# Editing a nanobody against a bacterial LAGLIDADG homing endonuclease domain protein

Our target is a bacterial protein containing a LAGLIDADG homing endonuclease domain: MQINKYLSWTYYMVDDVELDPLKVGKWMLFFNFNDQRTFFDKICEDVVIKKILQQTKCSSRPNPQGQGVAIFYLHIDDKHTHKKIIKYFIENNLIKKTKAGKFYNLSFKLDDQTRAGEYGDDFKAQLKLEEIINLSTGEFLI

Our starting binder is a nanobody of 113 residues: EVQLVESGGGVVQPGGSLRLSCVASRIIIRNYNMAWYRQTPGNQRDWLATILTSGTALYADSVKGRFTVSRDNAKNTVYLQMNSLRPEDTALYYCRDVDYGYWGQGTLVTVSS

Backbone model:
């Protein structure tokens, strides 16, 4: 496993990352930087150590609102890996819930910029958490 | 309403051991990621360790291999076993849920040469 620290990001990666730039996207978990950064940094590391994902990264400095973000990379079409990472999030209470007690409907964001703008709003987040789990129960639909 | 009471602090020689306890009330710790933090005067609180709801323990690099976090869900209690203590471990120690902003009074650990 490799760890690369930069001014704005710390990256955690397997030795031979095999992520296709046309398929790769991310789940994102936002957090309070001052209180939670070191914890979410270790979450990003743990996900790679457990071989759930090939690559993650965590903010090394806050945005202007004092937030950090943990970023979890995988291919948008890799249903098995989506199931593994979402199971990890649910088992460890990493997804915030609404007042109604439902999981927030996280968006998976595709990185491929060559498709942005060609199809307008149809190429926004192609995958939502509600396509993977029942947001009320956490039960997998896939 | 939620109360977290840290205990087990004290004065210890370098190389010694202490076990801290954190008893929770009005919250069922089984459902939360429970964490230990410490603070020295004039500094921000540092995250040390978290016991995840899955039972996985995560550690800051500064304490990995020396500290062990655990919990007893039946007693609604979180523990921090601290071994090979150093003078730089002298601090006020706190427990809390990682996502919850409540801080207790803490328990003081002094490692004096």
């Amino acid at each position: 496993m490799q760890i690369n620290k930069y001014l704005s990001w710390t990256y955690y990666m397997v030795d031979d990352v095999e992520l296709d730039p046309l398929k790769v996207g991310k789940w994102m978990l936002f957090f309070n930087f001052n209180d939670q950064r070191t914890f979410f940094d270790k979450i990003c590391e743990d996900v790679v150590i457990k071989k759930i994902l090939q690559q993650t990264k965590c903010s090394s400095r806050p945005n202007p609102q004092g937030q950090g973000v943990a970023i979890f990379y995988l291919h948008i079409d890799d249903k098995h890996t989506h199931k593994k990472i979402i199971k990890y999030f649910i088992e460890n209470n990493l997804i915030k819930k609404t007042k109604a007690g439902k999981f927030y409907n996280l968006s998976f964001k595709l990185d491929d910029q060559t498709r942005a703008g060609e199809y307008g709003d149809d190429f926004k987040a192609q995958l939502k958490l509600e396509e993977i789990i029942n947001l009320s129960t956490g039960e997998f639909l896939i | 309403e939620v109360q977290l009471v840290e205990s087990g602090g004290g004065v210890v020689q370098p190389g010694g051991s202490l076990r801290l306890s954190c008893v929770a009330s009005r919250i069922i710790i089984r459902n939360y990621n429970m964490a230990w933090y410490r603070q020295t005067p004039g500094n921000q609180r540092d995250w040390l360790a978290t016991i995840l709801t899955s039972g996985t323990a995560l550690y800051a690099d500064s304490v990995k291999g020396r500290f062990t976090v655990s919990r007893d869900n039946a007693k609604n209690t979180v523990y921090l076993q601290m071994n090979s203590l150093r003078p730089e471990d002298t601090a006020l120690y706190y427990c809390r849920d990682v996502d919850y902003g409540y801080w207790g009074q803490g328990t003081l650990v002094t490692v004096s040469s």

The site is mostly helical. On the target, one stretch runs from N34 to K50 and presents hydrophobic F39 and I43 among polar and charged neighbours. Another supplies Y88, E91 and N92, followed by N93 in a loop. The nanobody meets this surface with its three CDR loops and part of its framework.

We number residues sequentially along each chain, without an antibody numbering scheme. Every structure and binding outcome here is computed, and nothing has been measured.

## 1. Position 96

We begin in the binder's CDR3, where R to G at position 96 is expected to leave affinity about the same. R96 forms a salt bridge with the target's D35. Glycine makes no lasting contact, and the binder's L58 also loses touch with the target's K42. The bridge seems to add little, perhaps because water satisfies these charges nearly as well. We keep R96.

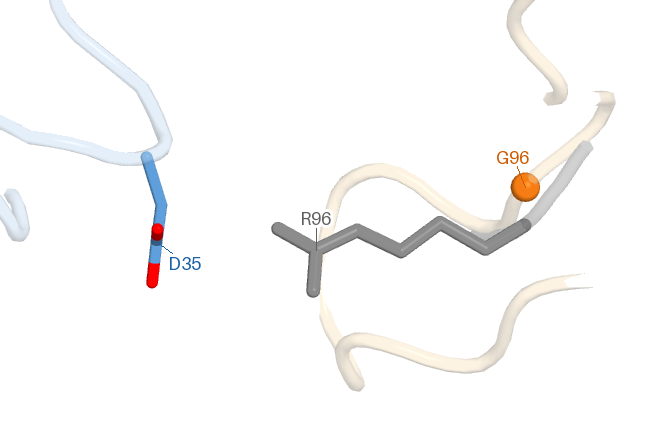
R to G at position 96, with the old side chain in gray, the new residue in orange and the target's D35 in blue. Each close-up shows one of several predicted models, with close polar atoms joined by dashes; only those that persist from model to model count as bonds in the text.

## 2. Position 31

Against the best design so far, still our starting one, N to F at position 31 likely loses on binding. In CDR1, N31 hydrogen bonds through its backbone to the target's N93. With phenylalanine, the binder cannot be placed reliably, so we have no new contacts to read. N31 stays.

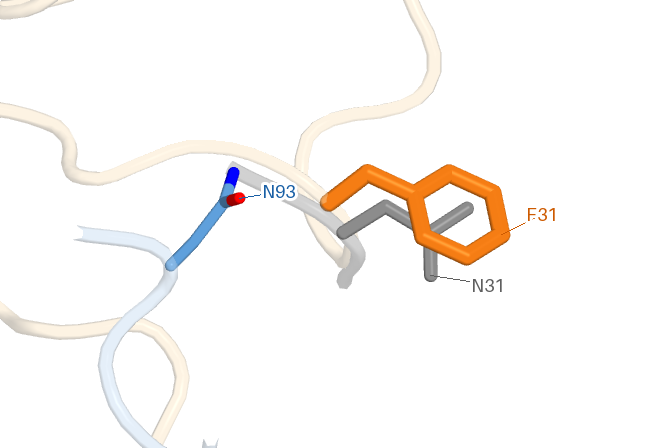
N to F at position 31, beside the target's N93.

## 3. Position 31 again

N to H at position 31 gives a lower predicted affinity. Histidine is more polar than phenylalanine, yet the binding arrangement is again uncertain. Either residue could in principle keep a backbone bond to the target's N93, so a ring may simply suit this loop less well. We keep asparagine.

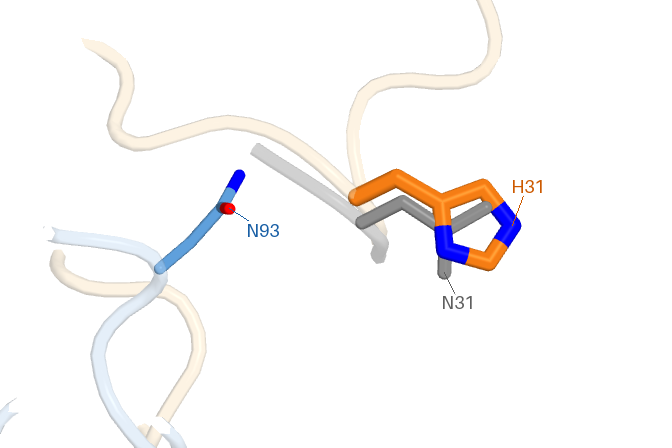
N to H at position 31, beside the target's N93.

## 4. Position 54

Swapped into CDR2, S to T at position 54 is predicted to impair binding. S54 hydrogen bonds to the target's N92 through both backbone and side chain. Threonine keeps the hydroxyl but adds a methyl group, which might crowd that arrangement, although we have no dependable structure to show it. Serine remains.

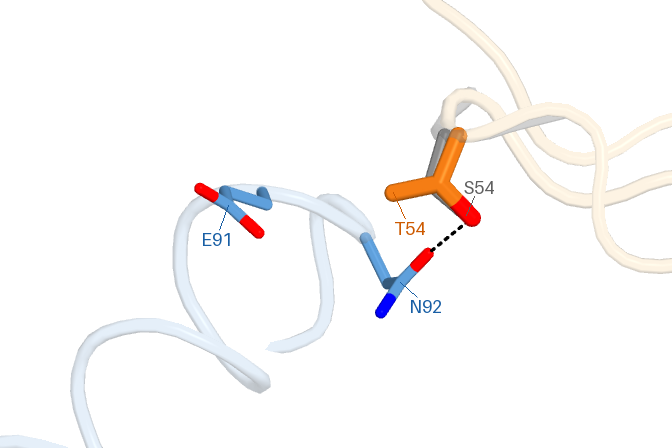
S to T at position 54, with the target's E91 and N92.

## 5. Positions 52 and 59

This step pairs L to M at position 52 with Y to H at position 59, and is expected to lower affinity. Both sit in CDR2, where L52 rests against the target's F39, I43 and N92, while Y59 only grazes its K42. The variant's placement is unclear, and we cannot tell which edit is responsible. Neither goes forward.

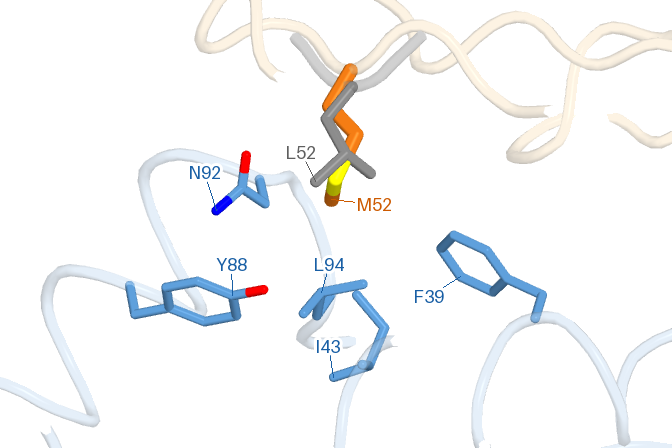
L to M at position 52, among the target's F39, I43, Y88, N92 and L94.

## 6. Position 33

Against the best design so far, N to Q at position 33 likely loses heavily on binding. This CDR1 asparagine hydrogen bonds to the backbone of the target's N92. Glutamine carries the same amide one carbon farther out and yields no trustworthy complex. A plausible reading is that reach matters, since a backbone partner has little freedom to adjust. We keep N33.

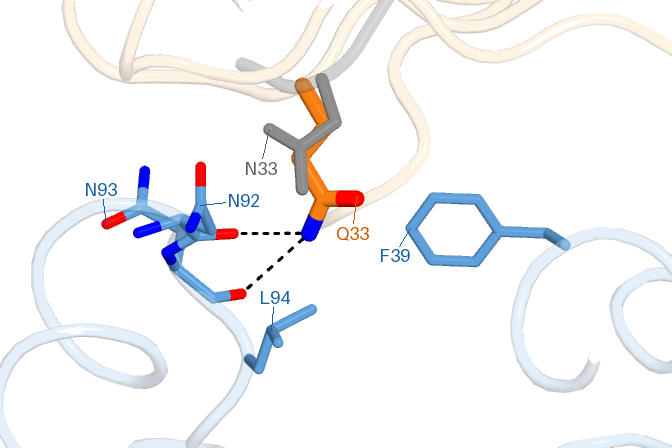
N to Q at position 33, with the target's F39, N92, N93 and L94.

## 7. Positions 53 and 100

Introduced together, T to P at position 53 and Y to R at position 100 give a greatly improved predicted affinity. In CDR2, T53 hydrogen bonds to the backbone of the target's E91, whereas proline lies against its N92. Position 100, in CDR3, makes no persistent contact with either side chain.

Elsewhere, the binder's T56 and D99 gain hydrogen bonds to the target's K50 and N93, respectively. The binder's Y37 and V98 lose theirs to the target's D35 and Q36, and its W47 leaves the target's F39. Proline may stiffen CDR2 in a useful shape, but we cannot divide the credit. Both edits go forward.

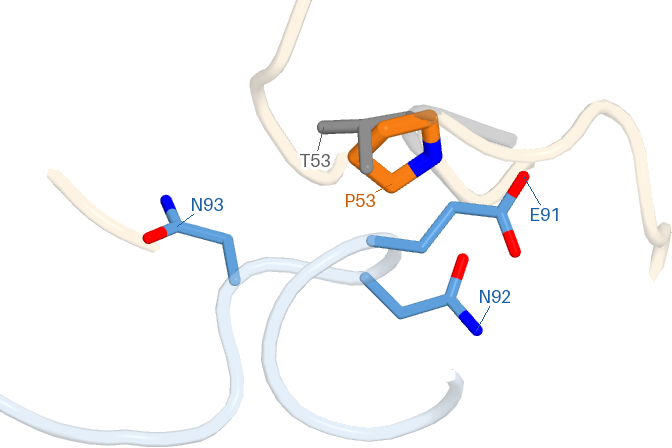
T to P at position 53, with the target's E91, N92 and N93.

## 8. Position 57

Added to that design, A to L at position 57 is predicted to boost binding. Neither residue at this CDR2 position holds a contact with the target. However, the binder's W47 returns to the target's F39, and its D99 settles against the target's N93. The benefit appears indirect, and the contacts do not show how it arises. We carry L57 forward.

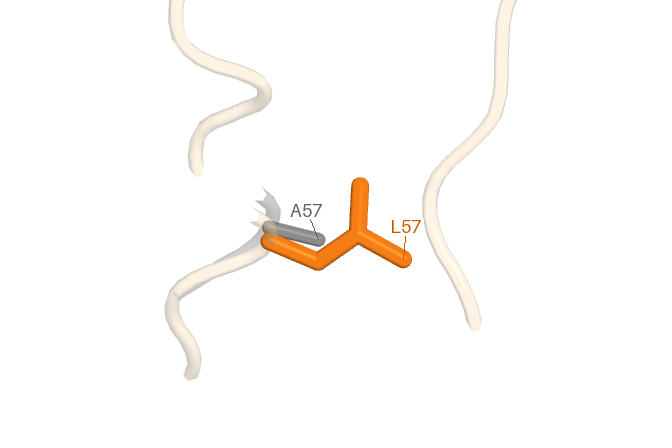
A to L at position 57, with no target residue near enough to be drawn.

## 9. Positions 56 and 99

T to Y at position 56, together with D to R at position 99, is expected to lower affinity sharply. T56 hydrogen bonds to the target's K50, while D99 both bonds to and leans on its N93. One edit adds a large ring, and the other reverses a charge. Either could disrupt these polar contacts, but the complex is too uncertain to say. We take neither.

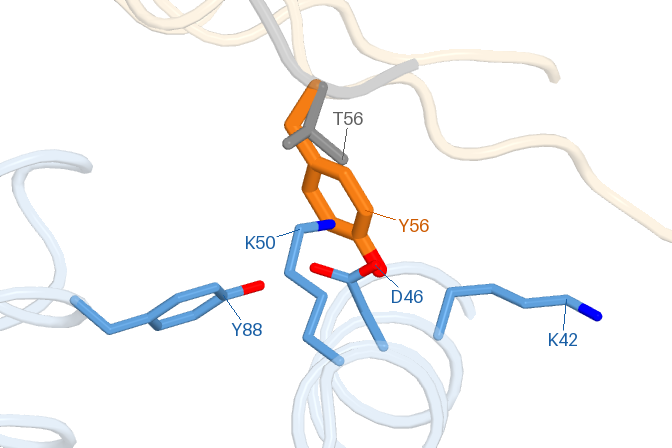
T to Y at position 56, with the variant laid onto the earlier design's pose near the target's K42, D46, K50 and Y88.

## 10. Positions 52 and 58

Against the best design so far, L to F at position 52 with L to Y at position 58 likely loses by a wide margin on binding. Both CDR2 leucines cover the target's F39 and I43, with L52 also reaching its N92, and L58 its K42 and D46. The variant finds no convincing placement. Aromatic rings may be too bulky here, though neither is tested alone. The leucines stay.

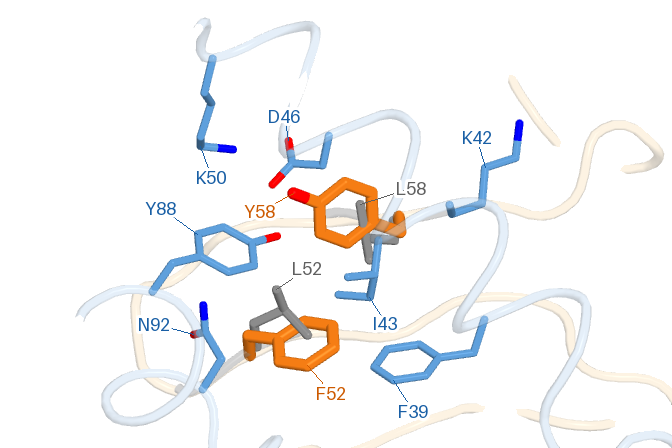
L to F at position 52 and L to Y at position 58, laid onto the earlier design's pose beside the target's F39, K42, I43, D46, K50, Y88 and N92.

## 11. Position 98

Introduced into CDR3, V to M at position 98 gives a much higher predicted affinity. Valine only brushes the target's Q36, while methionine lies against its F39. The binder's Y37 also regains its hydrogen bond to the backbone of the target's D35.

Methionine is long and flexible, and its sulfur interacts well with aromatic rings, so it probably reaches hydrophobic surface that valine misses in this design. M98 joins the best design so far.

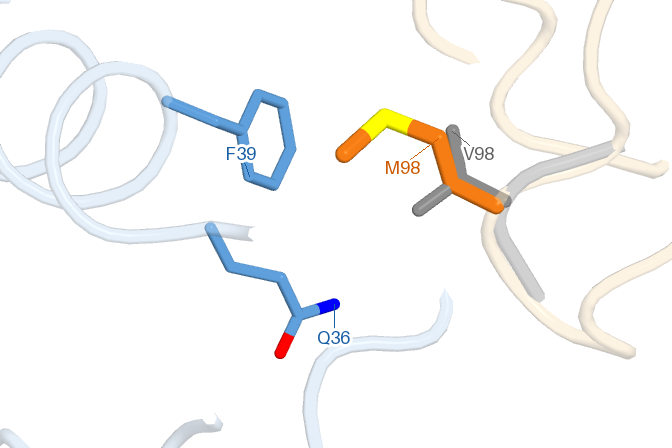
V to M at position 98, with the target's Q36 and F39.

## 12. Position 96 again

Swapped into the best design so far, R to K at position 96 makes little difference to predicted binding. Lysine preserves the positive charge and the salt bridge to the target's D35. Since glycine also ties in step 1, the position seems tolerant with or without that bridge. We stay with arginine.

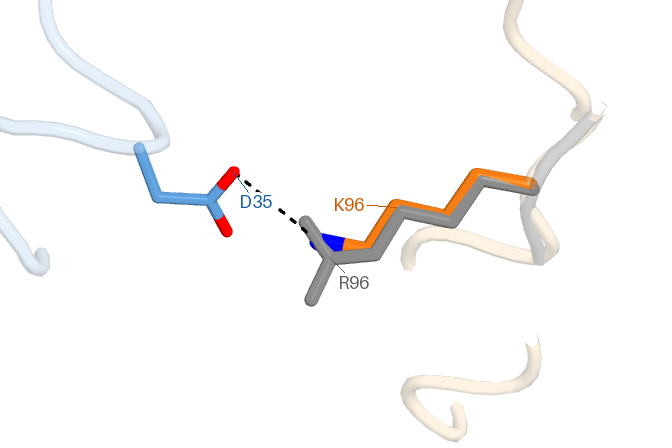
R to K at position 96, beside the target's D35.

## 13. Position 32

Y to S at position 32 is expected to leave affinity essentially intact. Large or small, this CDR1 residue has only a glancing contact with the target's N93, which suggests that the ring contributes little to the interface. We retain Y32.

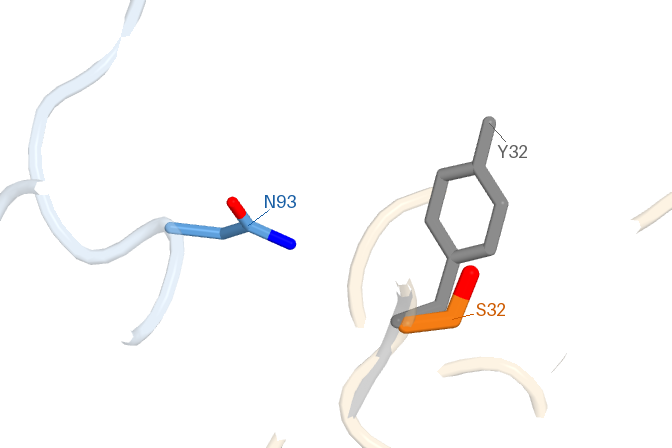
Y to S at position 32, beside the target's N93.

## 14. Positions 98 and 99

Against the best design so far, M to V at position 98 with D to E at position 99 likely loses a great deal of binding strength. Valine gives up the target's F39 and merely skims its Q36, while glutamate keeps aspartate's contacts with its N93. The binder's L52 regains contact with the target's F39 and I43, which has lapsed in the best design so far, but this evidently does not compensate.

Step 11 points to the missing methionine as the likely cause, though a cost from glutamate remains possible. We keep M98 and D99.

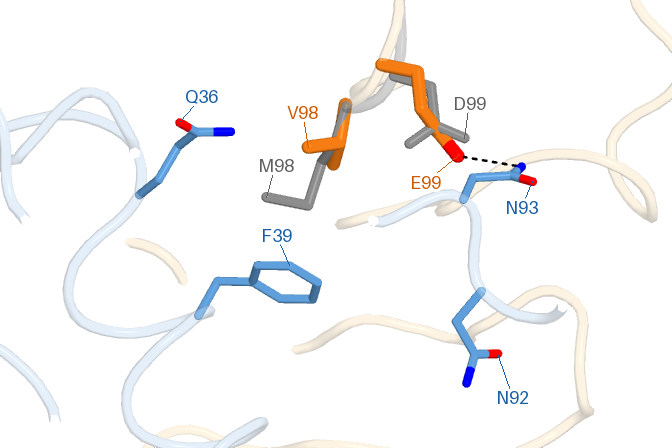
M to V at position 98 and D to E at position 99, with the target's Q36, F39, N92 and N93.

## 15. Positions 54 and 59

Together, S to Q at position 54 and Y to F at position 59 give a reduced predicted affinity. Glutamine rests against the target's E91 and forfeits serine's hydrogen bonds to its N92. Position 59 still just grazes the target's K42, and the binder's L52 again picks up the target's F39 and I43. The lost bonds are a reasonable suspect, given step 4, but the edits are not separated. Neither is kept.

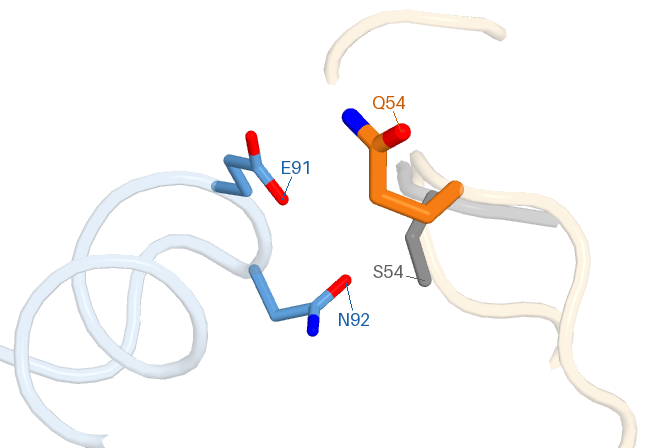
S to Q at position 54, with the target's E91 and N92.

## The final design and what this target wants

The best design overall comes from step 11. It carries T to P at position 53, A to L at position 57, V to M at position 98 and Y to R at position 100, and is predicted to bind far better than the start, with a confidently modelled interface.

Here is its sequence: EVQLVESGGGVVQPGGSLRLSCVASRIIIRNYNMAWYRQTPGNQRDWLATILPSGTLLYADSVKGRFTVSRDNAKNTVYLQMNSLRPEDTALYYCRDMDRGYWGQGTLVTVSS

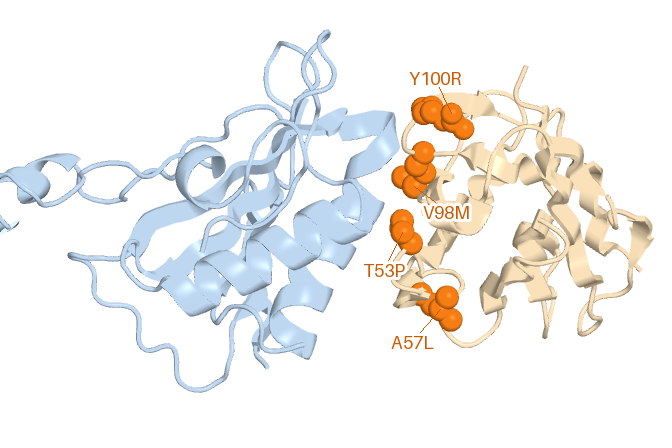
The whole final complex, with the target in pale blue, the binder in pale orange and the side chains that differ from the start as orange spheres.

So what should we take away? The predictions favor hydrophobic cover for the target's F39, supplied by the binder's W47, T50, L58 and M98. The clearest lesson is at position 98, where flexible methionine is much preferred to short valine.

Around that patch, they favor compact polar residues on the binder: N31, N33 and S54 facing the target's N92 and N93. With less direct evidence, they also favor the binder's D99 at the target's N93, and its T56 at the target's K50. In the binder, P53 and R100 are favored as a pair, and L57 seems to help indirectly. Positions 32 and 96 tolerate the replacements tried.

What the predictions tell us to avoid in the binder is mostly added bulk where contacts already exist: rings at position 31, a longer amide at 33, a larger residue at 54, aromatics at 52 and 58 together, or tyrosine at 56 combined with arginine at 99. They favor extra reach toward the target's F39 from position 98, with the hydrogen-bonding side chains of the loops kept short.